Interviewer: The target is a PadR N-terminal domain-containing transcription regulator from Alkanindiges.

Target sequence: MVSESALPAGSKQRGFGHGGLRLVLLTLINEQPRHGYDLIKAVEELTSGHYRPSAGMVYPLLNQLVDQGLISAESTALDENKKQVYAIQTAGKKLLTDESLRVEHIFARVRQRAKQPVQVTRAIENFKLAVRLKLGNEVLTAVQASQLTEILDHAVRQIEQL

Starting minibinder: SEEEELIKQGKIVQAMFYLLLKKQGKLEEVKKNPQLDKDMFEEFLEDADEVMQQLGITNSVEALKLVAKEYDVDFDQFLKEFEESQQ

Designer: All structures and binding effects discussed here are inferred by computation, not observed.

Interviewer: What happens with serine in place of the binder's Glu3?

Designer: It is predicted to destabilize the complex. Glu3, in the first helix, hydrogen-bonds to the target's Tyr59 and Gln84 backbone and rests against Lys83. Serine is probably too short to reach them, and the candidate has no reliable placement.

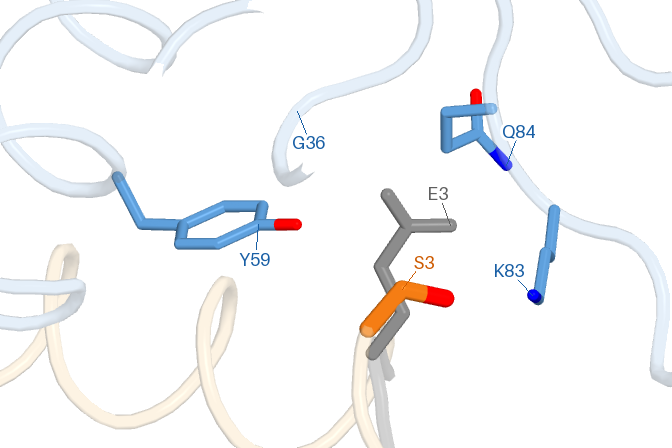
Serine in place of Glu3, overlaid on the earlier pose near Tyr59 and Gln84, with the old side chain gray, the new orange and target residues blue. Only one of the repeated predictions is pictured each time, with dashes for its possible hydrogen bonds; the text goes by what most predictions agree on, which may be fewer bonds.

Interviewer: And leucine in place of Ile7, with alanine in place of Leu20?

Designer: The pair is predicted to destabilize the complex. Ile7 lies against the target's Tyr59 and Gln84, while Leu20 has no lasting target contact. The binding position becomes uncertain, and neither substitution can be singled out.

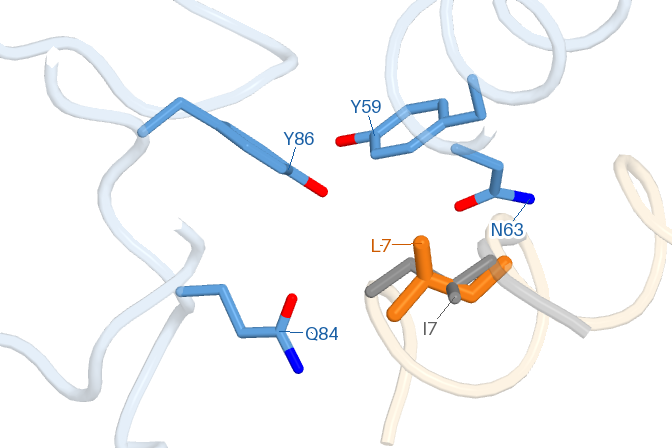
Leucine in place of Ile7, with the target's Tyr59, Asn63 and Gln84.

Interviewer: What about methionine in place of Glu42 and proline in place of Leu45?

Designer: Destabilization is predicted, with no dependable pose. In the third helix, Glu42 hydrogen-bonds to the backbone of the target's Leu21 and Arg22, and Leu45 covers its Met57, Pro60 and Leu61. Methionine cannot replicate those bonds and proline tends to break helices, so either could be responsible.

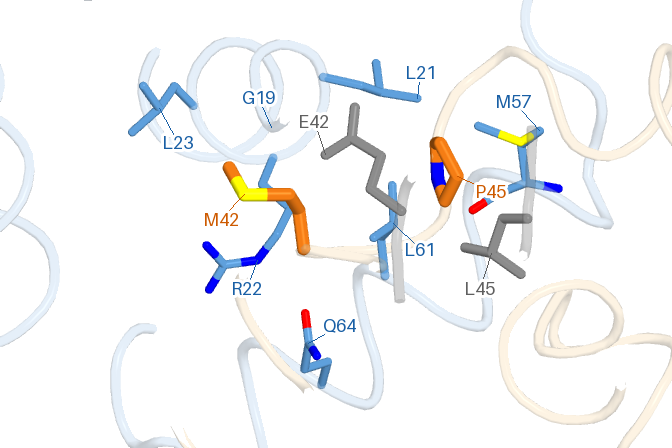
Methionine in place of Glu42 and proline in place of Leu45, overlaid on the earlier pose near the target's Leu21, Arg22 and Met57.

Interviewer: How does arginine in place of Glu3 fare?

Designer: It too is predicted to destabilize the complex, leaving the pose unresolved. Arginine is long, but it donates hydrogen bonds where glutamate accepts them, and brings positive charge near the target's Lys83. Taken with serine, this suggests the site needs both reach and an acceptor.

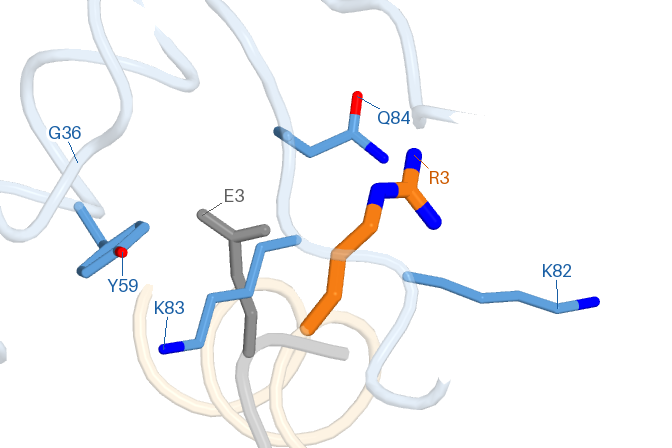
Arginine in place of Glu3, with the target's Tyr59, Lys83 and Gln84.

Interviewer: And leucine in place of Phe17?

Designer: The prediction is a destabilized complex with no convincing arrangement. Phe17 has no persistent target contact, so contacts don't explain this. It may support the binder's own fold.

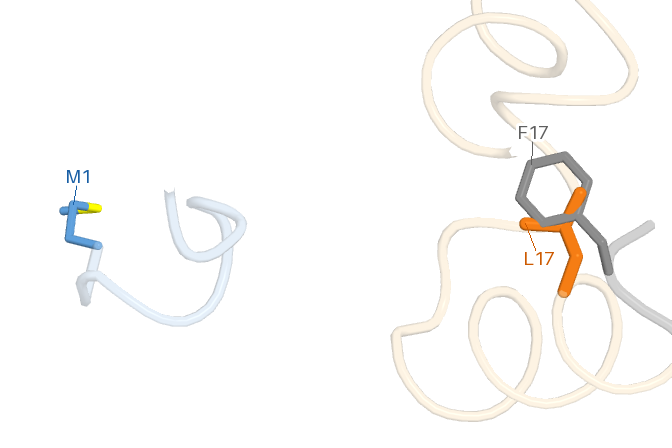
Leucine in place of Phe17, with the target's Met1.

Interviewer: What comes of serine in place of Asp37, with methionine in place of Ala48?

Designer: Together they are predicted to stabilize the complex greatly, making this candidate the current lead. Asp37 only grazes the target's Gln64, and neither new residue holds a target contact. The binder's Lys38 replaces Phe41 against Gln64 and no longer crowds the like charge of the target's Arg22. The benefit may be indirect, and neither substitution alone can claim it.

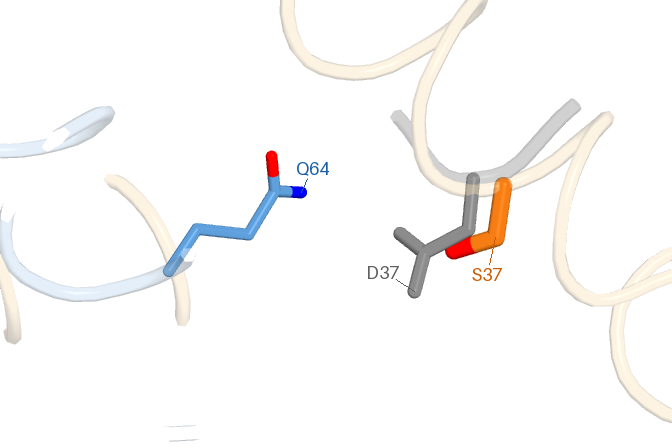
Serine in place of Asp37, with the target's Gln64.

Interviewer: On that lead, what does glutamate in place of Asp49 do?

Designer: It is predicted to destabilize the complex. Glutamate keeps the hydrogen bond to the target's Ser54 and the contact with Met57, but loses the salt bridge to Arg14. The extra length may misplace the charge.

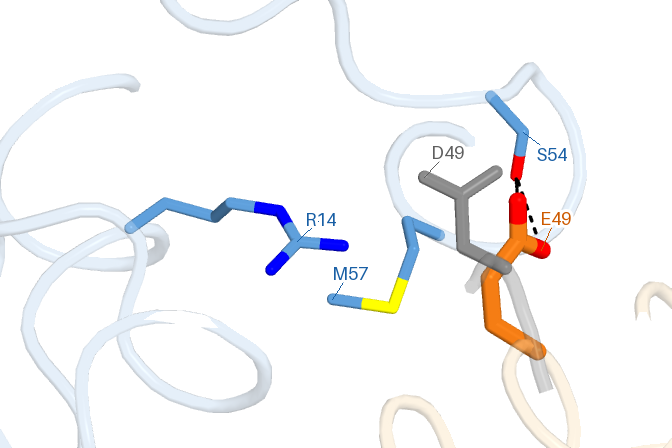
Glutamate in place of Asp49, with the target's Arg14, Ser54 and Met57.

Interviewer: And proline in place of the binder's Ser60?

Designer: Stabilization is predicted, and the proline joins the current lead. Serine, in the fourth helix, hardly reaches the target's Gly56, whereas proline's ring settles against it, plausibly because glycine leaves room. The binder's Glu4 also gains a salt bridge to the target's Lys82, although the charge of binder Lys38 again approaches target Arg22.

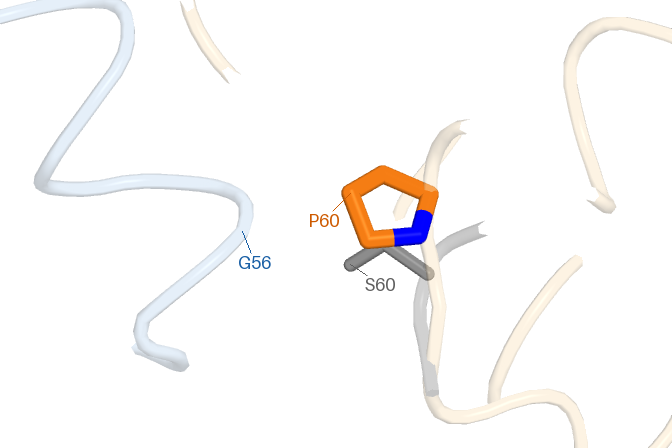
Proline in place of Ser60, with the target's Gly56.

Interviewer: What about methionine in place of Lys38?

Designer: This is predicted to stabilize the complex and is carried into the current lead. Methionine keeps lysine's contacts with the target's Arg22 and Gln68 and adds Gln64 and Leu70. The pose shifts, and the binder's Asp39 and Glu42 form salt bridges with Arg22, while Glu4 loses its own. Removing the positive charge probably lets those acids engage the arginine.

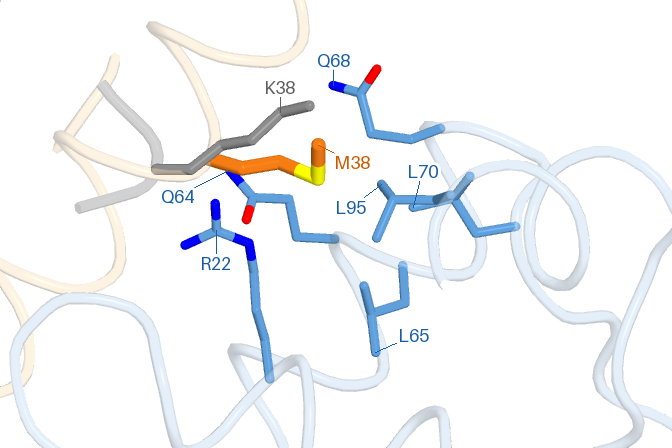
Methionine in place of Lys38, with the target's Arg22, Gln64, Gln68 and Leu70.

Interviewer: How about aspartate in place of Glu2?

Designer: The complex is predicted to be about as stable as before, so the current lead stands. Glutamate's hydrogen bond to the target's Tyr37 fades to a glancing touch, suggesting that the bond contributes little.

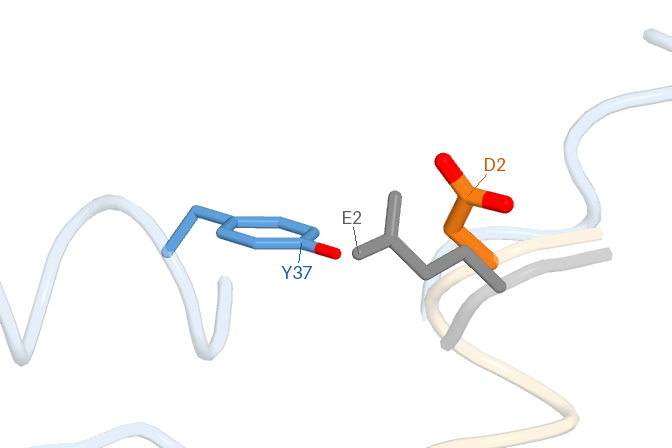
Aspartate in place of Glu2, with the target's Tyr37.

Interviewer: And lysine in place of the binder's Gln14?

Designer: That candidate is predicted to destabilize the complex. Glutamine hydrogen-bonds to the target's Asn63 and Asp67. Lysine makes a salt bridge with Asp67 but leaves Asn63, and even with new contacts elsewhere, this apparently doesn't make up for an amide bridging both.

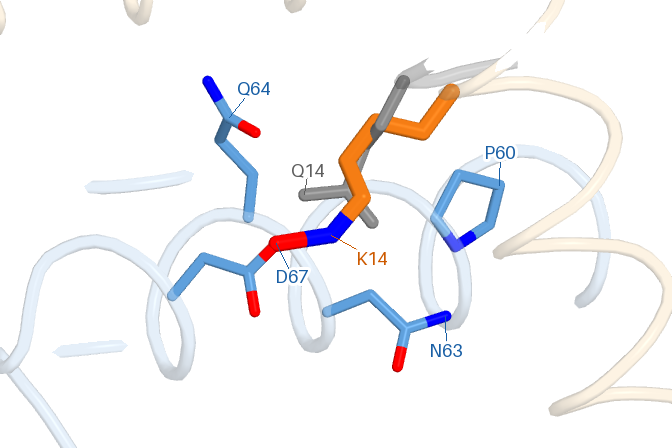
Lysine in place of Gln14, with the target's Asn63 and Asp67.

Interviewer: What follows from arginine in place of Gly10, plus methionine in place of Leu45?

Designer: They are predicted to destabilize the complex severely, and no trustworthy pose emerges. Gly10 just brushes the target's Pro60 and Asn63, where arginine may not fit, and methionine may cover Met57, Pro60 and Leu61 less snugly than leucine. Their effects can't be separated.

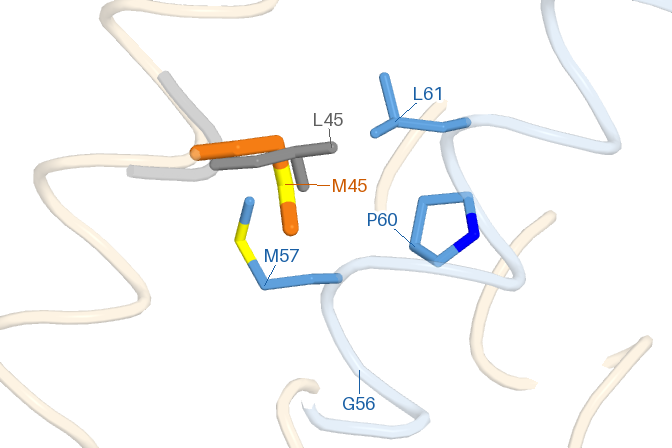
Methionine in place of Leu45, overlaid on the earlier pose near the target's Met57, Pro60 and Leu61.

Interviewer: And isoleucine in place of Leu6, with serine in place of Gln14?

Designer: A destabilized complex is the prediction. Isoleucine still meets the target's Tyr37 and Tyr59 but loses leucine's contact with Ala55, while the short serine gives up the bonds to Asn63 and Asp67. Either loss could matter.

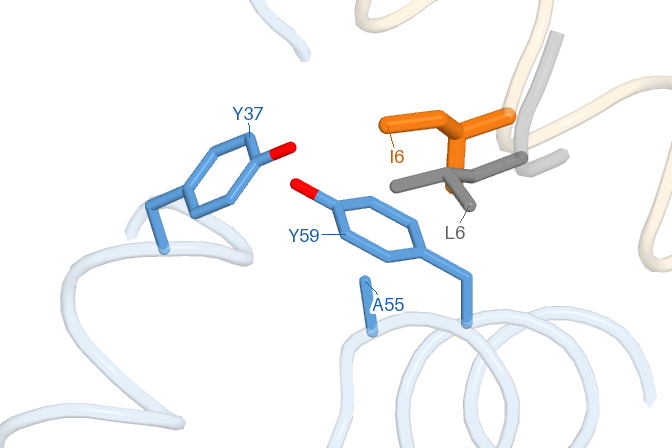
Isoleucine in place of Leu6, with the target's Tyr37, Ala55 and Tyr59.

Interviewer: What does asparagine in place of Ile7 do?

Designer: It is predicted to destabilize the complex. Asparagine gains a hydrogen bond to the target's Tyr86 but surrenders isoleucine's packing against Tyr59 and Gln84. The binder's Glu3 and Gln14 also lose bonds to the target's Gln84 and Asn63, respectively. Isoleucine's nonpolar shape seems to help seat this helix.

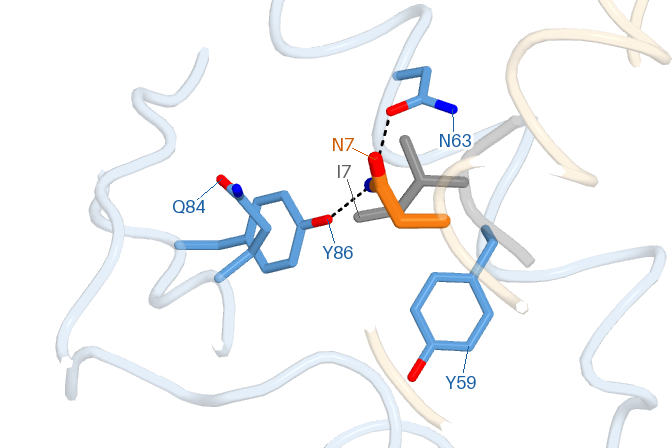
Asparagine in place of Ile7, with the target's Tyr59, Gln84 and Tyr86.

Interviewer: And tyrosine in place of Leu45?

Designer: Here the predicted destabilization is large. Tyrosine hydrogen-bonds to the backbone of the target's Gly56 and Met57 but loses contact with Leu61. The binder's Glu42 and Asp49 lose their bonds to the target's Leu21 and Ser54, so the bulky ring probably disturbs how the helix sits.

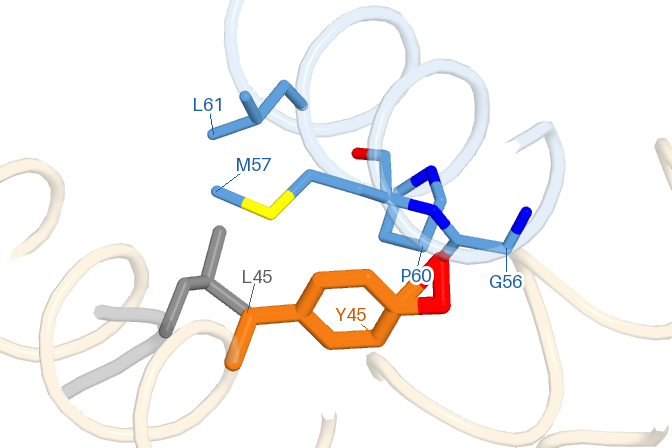
Tyrosine in place of Leu45, with the target's Gly56, Met57, Pro60 and Leu61.

Interviewer: Which design comes out best overall?

Designer: The one carrying Ser37, Met38, Met48 and Pro60. It is predicted to form a far more stable complex than the starting binder, with a confidently modelled interface.

Final sequence: SEEEELIKQGKIVQAMFYLLLKKQGKLEEVKKNPQLSMDMFEEFLEDMDEVMQQLGITNPVEALKLVAKEYDVDFDQFLKEFEESQQ

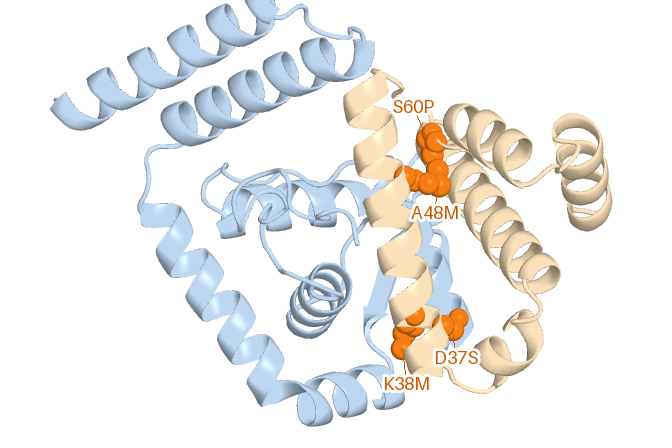
The final complex, with the target pale blue, the binder pale orange and side chains that differ from the start as orange spheres.

Interviewer: So what does this target want from a binder?

Designer: The predictions favor an interface carried by the first and third helices. In the first, they favor glutamate at position 3 and nonpolar Leu6 and Ile7 around the target's Tyr59, with glutamine at 14 spanning the target's Asn63 and Asp67. Position 2 tolerates a shorter acid.

In the third, they favor leucine at 45 over the target's Met57, Pro60 and Leu61, aspartate at 49 by its Ser54, and uncharged methionine at 38 with acids at 39 and 42 around its Arg22. Serine at 37 and methionine at 48 are favored as a pair, and proline at 60 helps too.

They disfavor positive charge at binder positions 3, 14 and 38, shrinking Glu3 or Phe17, lengthening Asp49, and trading the close packing at 7 or 45 for new hydrogen bonds.